Researcher: What surface of the target does this nanobody cover?

Modeller: Mainly one helix of a pyridoxamine 5'-phosphate oxidase family protein from Propionibacteriales, where leucines lie beside charged residues, plus nearby strands and loops. All the structures and binding outcomes here are computed predictions, not laboratory measurements.

Researcher: The target sequence is: MAQYGHLTTLDADECRLLLGTRRFGRVGWNSASGVQILPVSYGMVGDTIVFRTMAASPLAELVRPVEVSFQVDDLDDETTTGWSILVHGMSGAPVEQLPANMPAPWAPGDRPLVIGIAADHFAGRSIAAD

The starting nanobody is: EVQLLESGGGLVQPGGSLRLSCAASGFTFSSALMSWVRQAPGKGPEWVSGILTSGGLTYYADSVKGRFTISRDNSKNTLYLQMNSLRAEDTAVYYCAKVTFDSSGELSVYRGQGTLVTVSS

The predicted pose of the binder on its target:
Amino acid sequence: MAQYGHLTTLDADECRLLLGTRRFGRVGWNSASGVQILPVSYGMVGDTIVFRTMAASPLAELVRPVEVSFQVDDLDDETTTGWSILVHGMSGAPVEQLPANMPAPWAPGDRPLVIGIAADHFAGRSIAAD
Amino acid sequence: EVQLLESGGGLVQPGGSLRLSCAASGFTFSSALMSWVRQAPGKGPEWVSGILTSGGLTYYADSVKGRFTISRDNSKNTLYLQMNSLRAEDTAVYYCAKVTFDSSGELSVYRGQGTLVTVSS
Repeated sequence: MAQYGHLTTLDADECRLLLGTRRFGRVGWNSASGVQILPVSYGMVGDTIVFRTMAASPLAELVRPVEVSFQVDDLDDETTTGWSILVHGMSGAPVEQLPANMPAPWAPGDRPLVIGIAADHFAGRSIAAD
Repeated sequence: EVQLLESGGGLVQPGGSLRLSCAASGFTFSSALMSWVRQAPGKGPEWVSGILTSGGLTYYADSVKGRFTISRDNSKNTLYLQMNSLRAEDTAVYYCAKVTFDSSGELSVYRGQGTLVTVSS
């Protein structure tokens, strides 16, 4: 029988902490052309997830209020442990100044458009070895 | 009031090991999100490792993963960092930190005075 890890629910503060330790996530939403899921480099300002994108990107529509999901994880195949966090929230243009330490984009190009996701709910799970 | 006292730092050769301890008081340790932060001379602070309350979940900066192990002993109100395979770039003041968030999600970090780790041949 394969060994199963121990599944644990993460509370909101644990989710907030873990979101602050990563720089890469996925944004999902219902667009006019169907369901979209796209990777972004992000930072956190309080409960707002902030990222930049190009005006030509499908992500550009998120400057308007749209219900979105945002997902981050850190999974280790060798230990079969890790965690995953799903954030539900509303997109829009953030009104506050950007954090000075926003992650550098992984791909080159000008990204003048700033998008924020105001988190409404955190759902986190972890798997640890017994 | 929150009190955090780090110890266990010192001079060690590359490839060596050290175990840092942090004695905590003034709060409910078992329900606290705890972490280690380090600051090398002339550089900004760097997040090293943290330990959550749920299931003892841990996280590590990529630069220390596989070499450092964080742990806590709730019966002794003590946080630990086992540092193995030390490198010169691990030289820093290491701080024990308690992490909290307010109702708007803003981060607050309380840290101790730190303990110096020097890795030098």

How do they meet?

Modeller: Numbering runs sequentially along each chain, without an antibody scheme. The binder's Leu33, Leu52, Tyr59, Val99 and Phe101 gather around target Leu17. Its Thr53 and Ser54 hydrogen-bond to target Glu14, and its Lys65 pairs with target Asp74. Each mutant is built on and compared with the incumbent, the best design so far.

Researcher: What's the effect of Y59I, in CDR2, on binding?

Modeller: Strongly positive, by prediction, so it becomes the incumbent. Tyrosine touches target Leu17, Leu18 and Thr21; isoleucine keeps only Leu18. Binder Leu57 shifts from target Ser126 to Leu18, and binder Ser104 gains a backbone hydrogen bond with target Asp47. The smaller side chain may let the loops settle better.

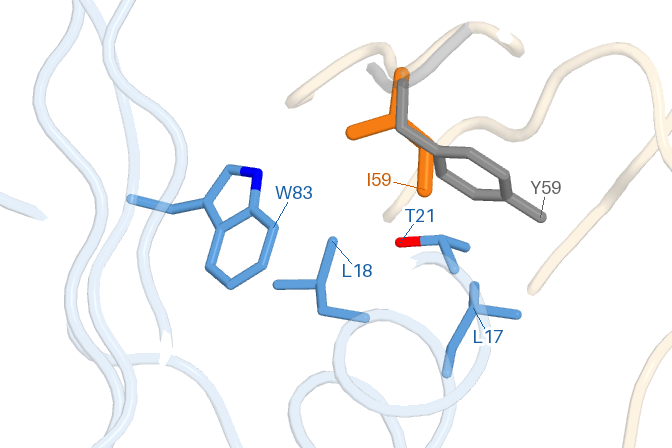
Y59I beside target Leu17, Leu18, Thr21 and Trp83, with the old side chain gray, the new one orange and target residues blue. These views use one predicted model apiece and draw its polar contacts as dashes; the discussion ignores those that don't recur across predictions.

Researcher: How does G105A, in CDR3, affect the favourability of binding?

Modeller: It is predicted to go down, so glycine stays. Alanine presses against target Arg16, Gly46 and Asp47, which glycine only grazes, and binder Ser104 loses its bond to Asp47. The added methyl probably displaces the loop.

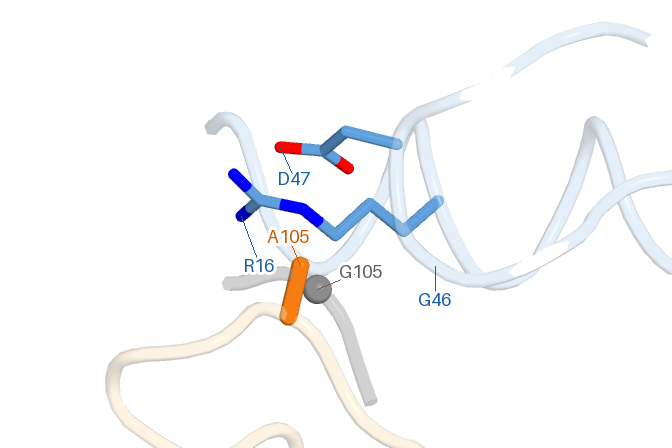
G105A beside target Arg16, Gly46 and Asp47.

Researcher: Tell me whether T53P, in CDR2, affects binding.

Modeller: It seems to: predicted binding weakens sharply. Proline has neither a hydroxyl nor a backbone NH, and merely rests against target Glu14, where threonine hydrogen-bonds. Binder Ser54 also loses its backbone bond to Glu14, and binder Leu52 leaves target Leu17 and Leu18.

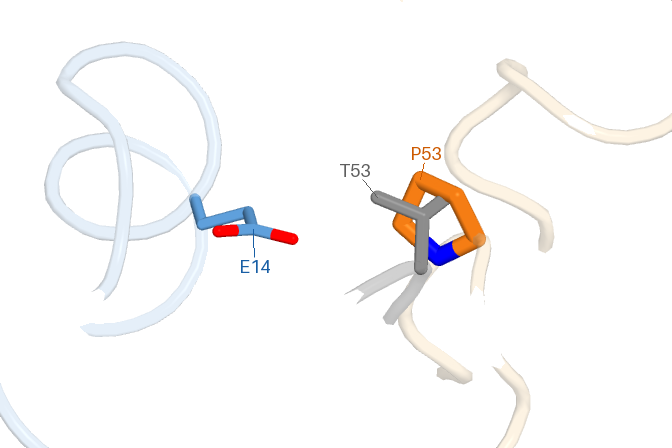
T53P beside target Glu14.

Researcher: And the effect of neighbouring L52V?

Modeller: Negative, as modelled. Leucine spans target Glu14, Leu17 and Leu18, whereas the shorter valine reaches only Glu14. Binder Thr53 and Ser54 lose hydrogen bonds to Glu14 too, suggesting that leucine's reach helps position the loop.

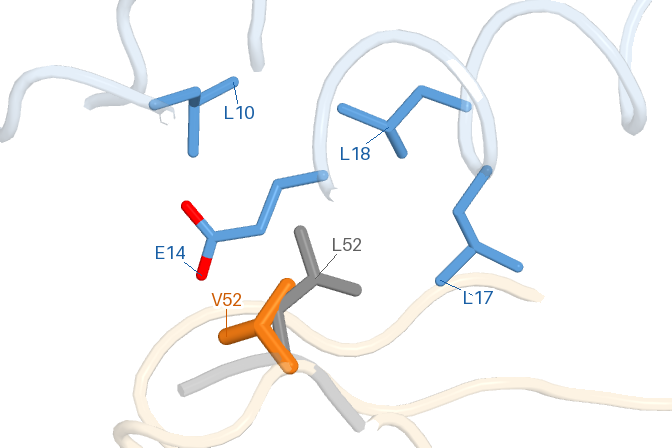
L52V beside target Leu10, Glu14, Leu17 and Leu18.

Researcher: What happens to the favourability of binding with L107M, in CDR3?

Modeller: It goes up in the prediction, and this mutant becomes the incumbent. Neither side chain touches the target consistently, so the contacts don't explain the gain.

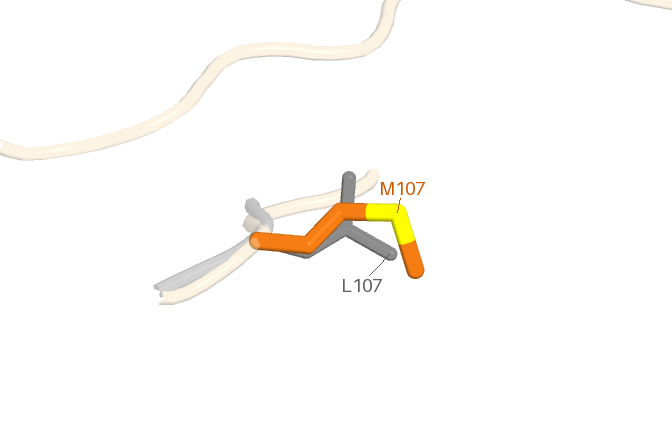
L107M, with no target residue near enough to draw.

Researcher: Does L52K change how the nanobody binds?

Modeller: Apparently: computed binding is much weaker. Lysine forms a salt bridge with target Asp11 but gives up Leu18. Binder Leu57 loses target Leu18 and Trp83, and binder Thr53 its bond to Glu14. New charge pairing seems a poor exchange for that nonpolar packing.

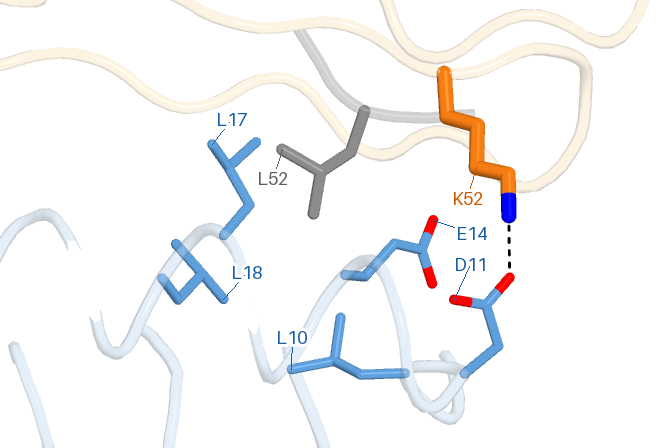
L52K beside target Asp11, Glu14, Leu17 and Leu18.

Researcher: What's the effect of F101Y, in CDR3?

Modeller: Neutral, by prediction, so phenylalanine stays. Both rings lie against target Asp13, Arg16 and Leu17. Tyrosine adds a hydrogen bond to Leu17's backbone, which may only repay the cost of taking its hydroxyl out of water.

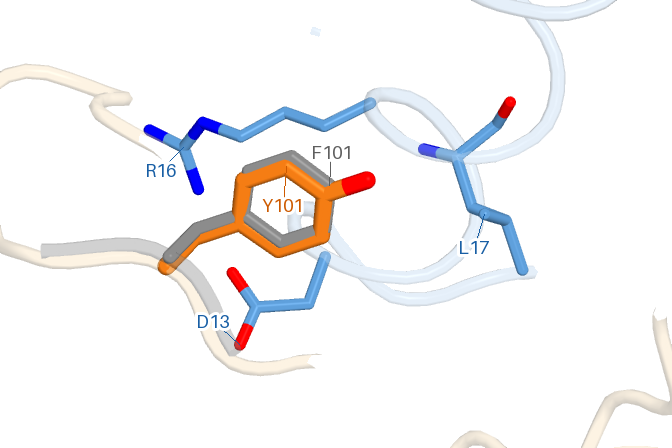
F101Y beside target Asp13, Arg16 and Leu17.

Researcher: How does T53R affect the thermodynamics of binding?

Modeller: Predicted favourability is essentially unaffected, and threonine stays. Arginine replaces threonine's hydrogen bond to target Glu14 with a backbone one and forms salt bridges with target Asp11 and Asp13. Ordering and desolvating a long, charged side chain may cancel the benefit.

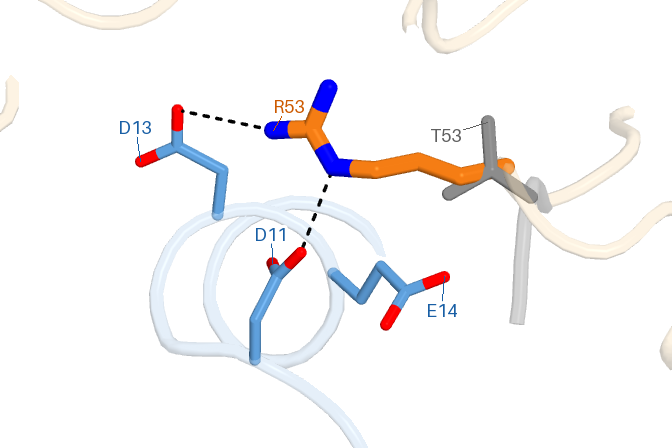
T53R beside target Asp11, Asp13 and Glu14.

Researcher: Tell me whether the reversion I59Y affects binding.

Modeller: It seems to: modelled binding weakens, so isoleucine stays. Tyrosine regains target Leu17 and Thr21, but binder Leu57 leaves target Leu18 and binder Ser104 loses target Asp47. That supports the idea that position 59 acts through contacts elsewhere.

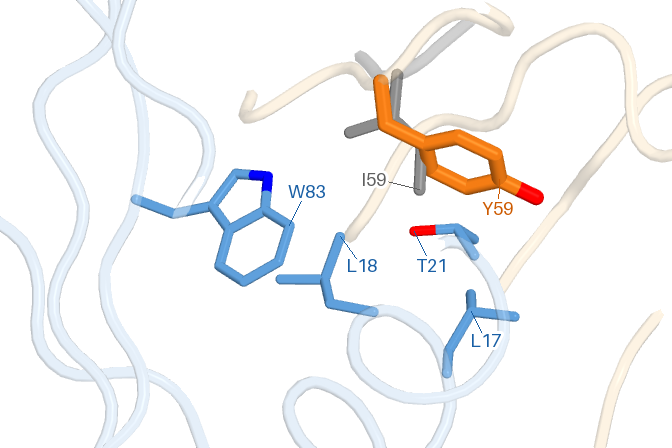
I59Y beside target Leu17, Leu18, Thr21 and Trp83.

Researcher: What's the effect of S54Q, in CDR2?

Modeller: Neutral, as computed. Serine has no persistent contact in this incumbent, while glutamine touches target Thr8 and Glu14 and makes a backbone hydrogen bond to the latter. These contacts bring no evident advantage, and serine stays.

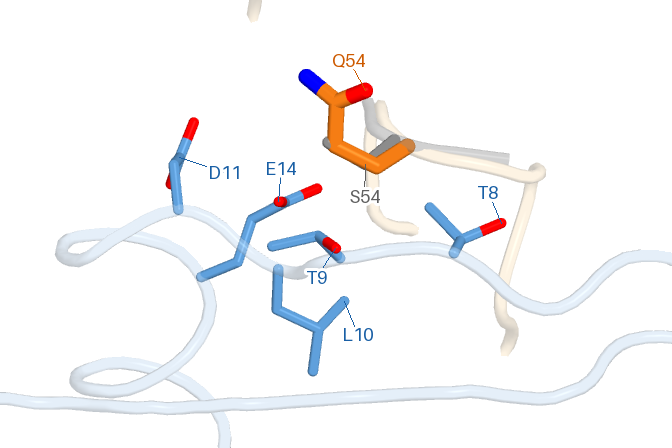
S54Q beside target Thr8, Asp11 and Glu14.

Researcher: How is the favourability of binding affected by S35I, in CDR1?

Modeller: It is predicted to rise, making this the incumbent. Serine makes no lasting contact, whereas isoleucine reaches target Leu17, plausibly extending the hydrophobic cluster around it. Binder Asp62 also gains a salt bridge with target Arg22.

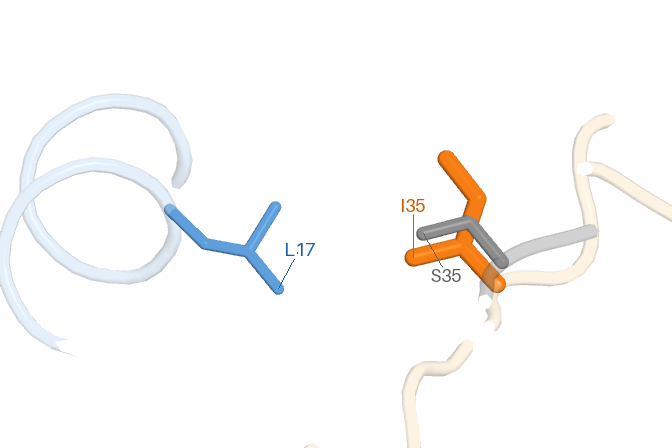
S35I beside target Leu17.

Researcher: Does E106G, in CDR3, affect binding?

Modeller: It doesn't appear to in the prediction, so glutamate stays. It only brushes target Val45 and Gly46, and glycine brushes Gly46, so there is probably little to lose.

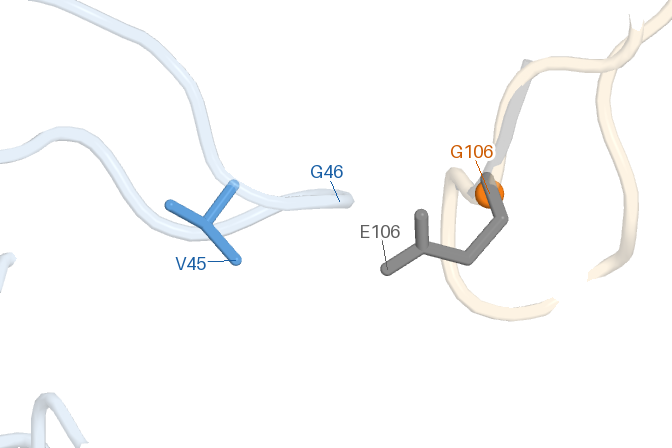
E106G beside target Val45 and Gly46.

Researcher: What's the effect of L57T, in CDR2?

Modeller: Neutral, as modelled, and leucine stays. Leucine covers target Leu18, Trp83 and Ser126; threonine keeps only Ser126 but hydrogen-bonds to it. Binder Leu52 also loses target Leu17. The polar gain may offset the lost packing.

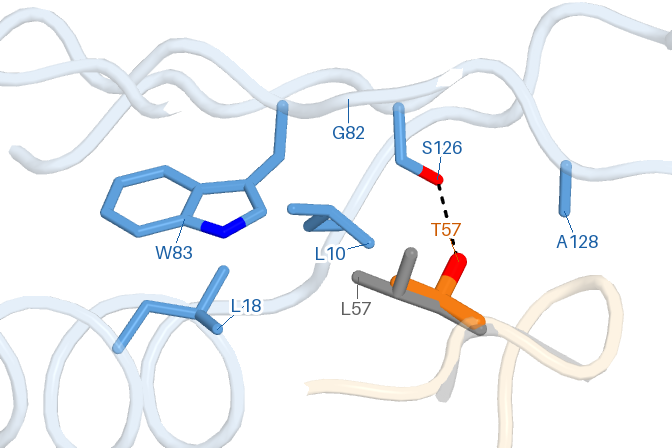
L57T beside target Leu18, Trp83 and Ser126.

Researcher: How does the favourability of binding respond to S54N?

Modeller: It is predicted to hold about level, so the incumbent stands. Here serine already bonds to target Glu14 through both backbone and side chain. Asparagine preserves that pattern and adds a bond to target Asp11, apparently without net benefit.

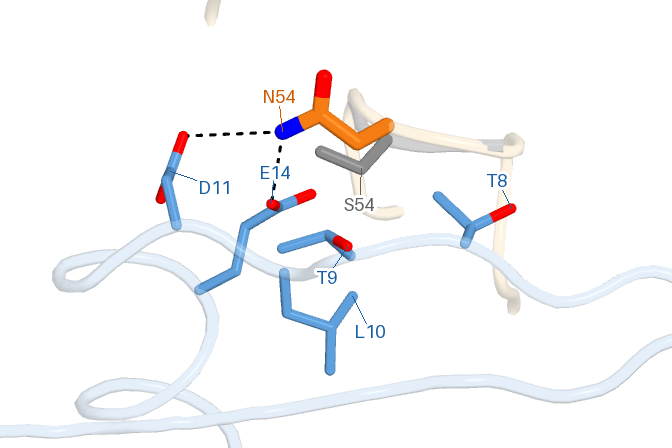
S54N beside target Thr8, Asp11 and Glu14.

Researcher: Tell me whether F101Q affects binding.

Modeller: It seems to: predicted binding weakens greatly. Glutamine keeps target Asp13 but loses Arg16 and Leu17, while binder Leu52 and Leu57 come away from target Leu17 and Leu18, respectively. A flexible amide probably cannot replace the broad surface of a ring.

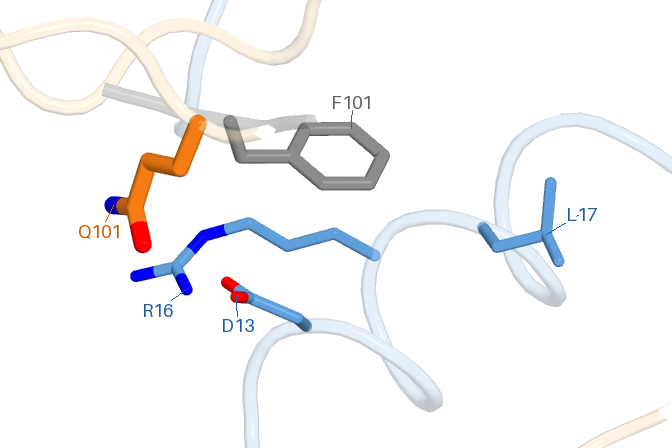
F101Q beside target Asp13, Arg16 and Leu17.

Researcher: What's the effect of M107V?

Modeller: Neutral, by prediction, so methionine stays. Neither residue has a stable target contact, and the interface doesn't reveal why valine matches methionine when leucine falls short.

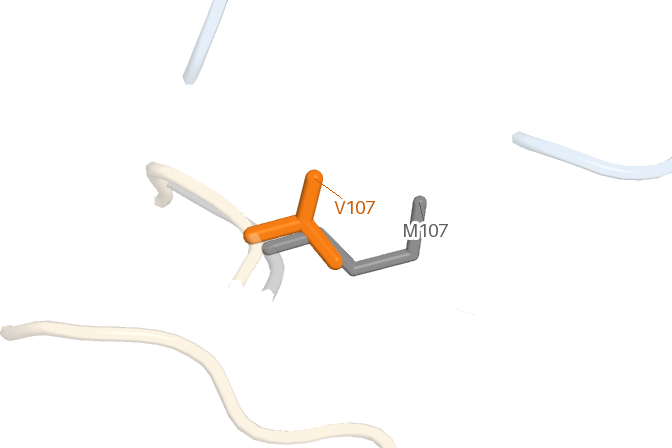
M107V, with no target residue near enough to draw.

Researcher: Which design is best overall?

Modeller: S35I+Y59I+L107M, which is predicted to bind far better than the start, with a confidently modelled interface. Its sequence is: EVQLLESGGGLVQPGGSLRLSCAASGFTFSSALMIWVRQAPGKGPEWVSGILTSGGLTIYADSVKGRFTISRDNSKNTLYLQMNSLRAEDTAVYYCAKVTFDSSGEMSVYRGQGTLVTVSS

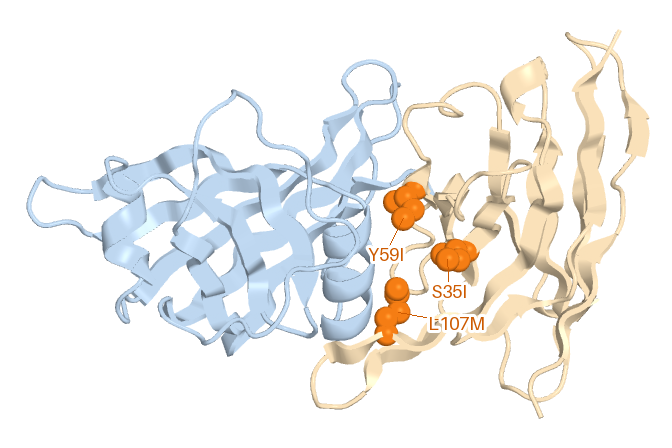
The final complex, with the target pale blue, the binder pale orange and the S35I+Y59I+L107M side chains as orange spheres.

Researcher: So what does this target want from a binder?

Modeller: The predictions favour nonpolar cover over target Leu17 and Leu18: isoleucine at binder positions 35 and 59, leucine at 52 and an aromatic ring at 101. Beside that patch, they favour residues at binder positions 53 and 54 that can hydrogen-bond to target Glu14. Threonine and serine suffice, and extra polar contacts bring no clear gain. In CDR3, they favour Gly105, which seems to let Ser104 meet the backbone of target Asp47, and methionine or valine at 107. Binder positions 57 and 106 tolerate the replacements tried.

They disfavour shortening or charging Leu52, proline at 53, tyrosine at 59, glutamine at 101 and alanine at 105. Each of those costs contacts at other binder residues, so a side chain is best judged by what happens across the whole interface.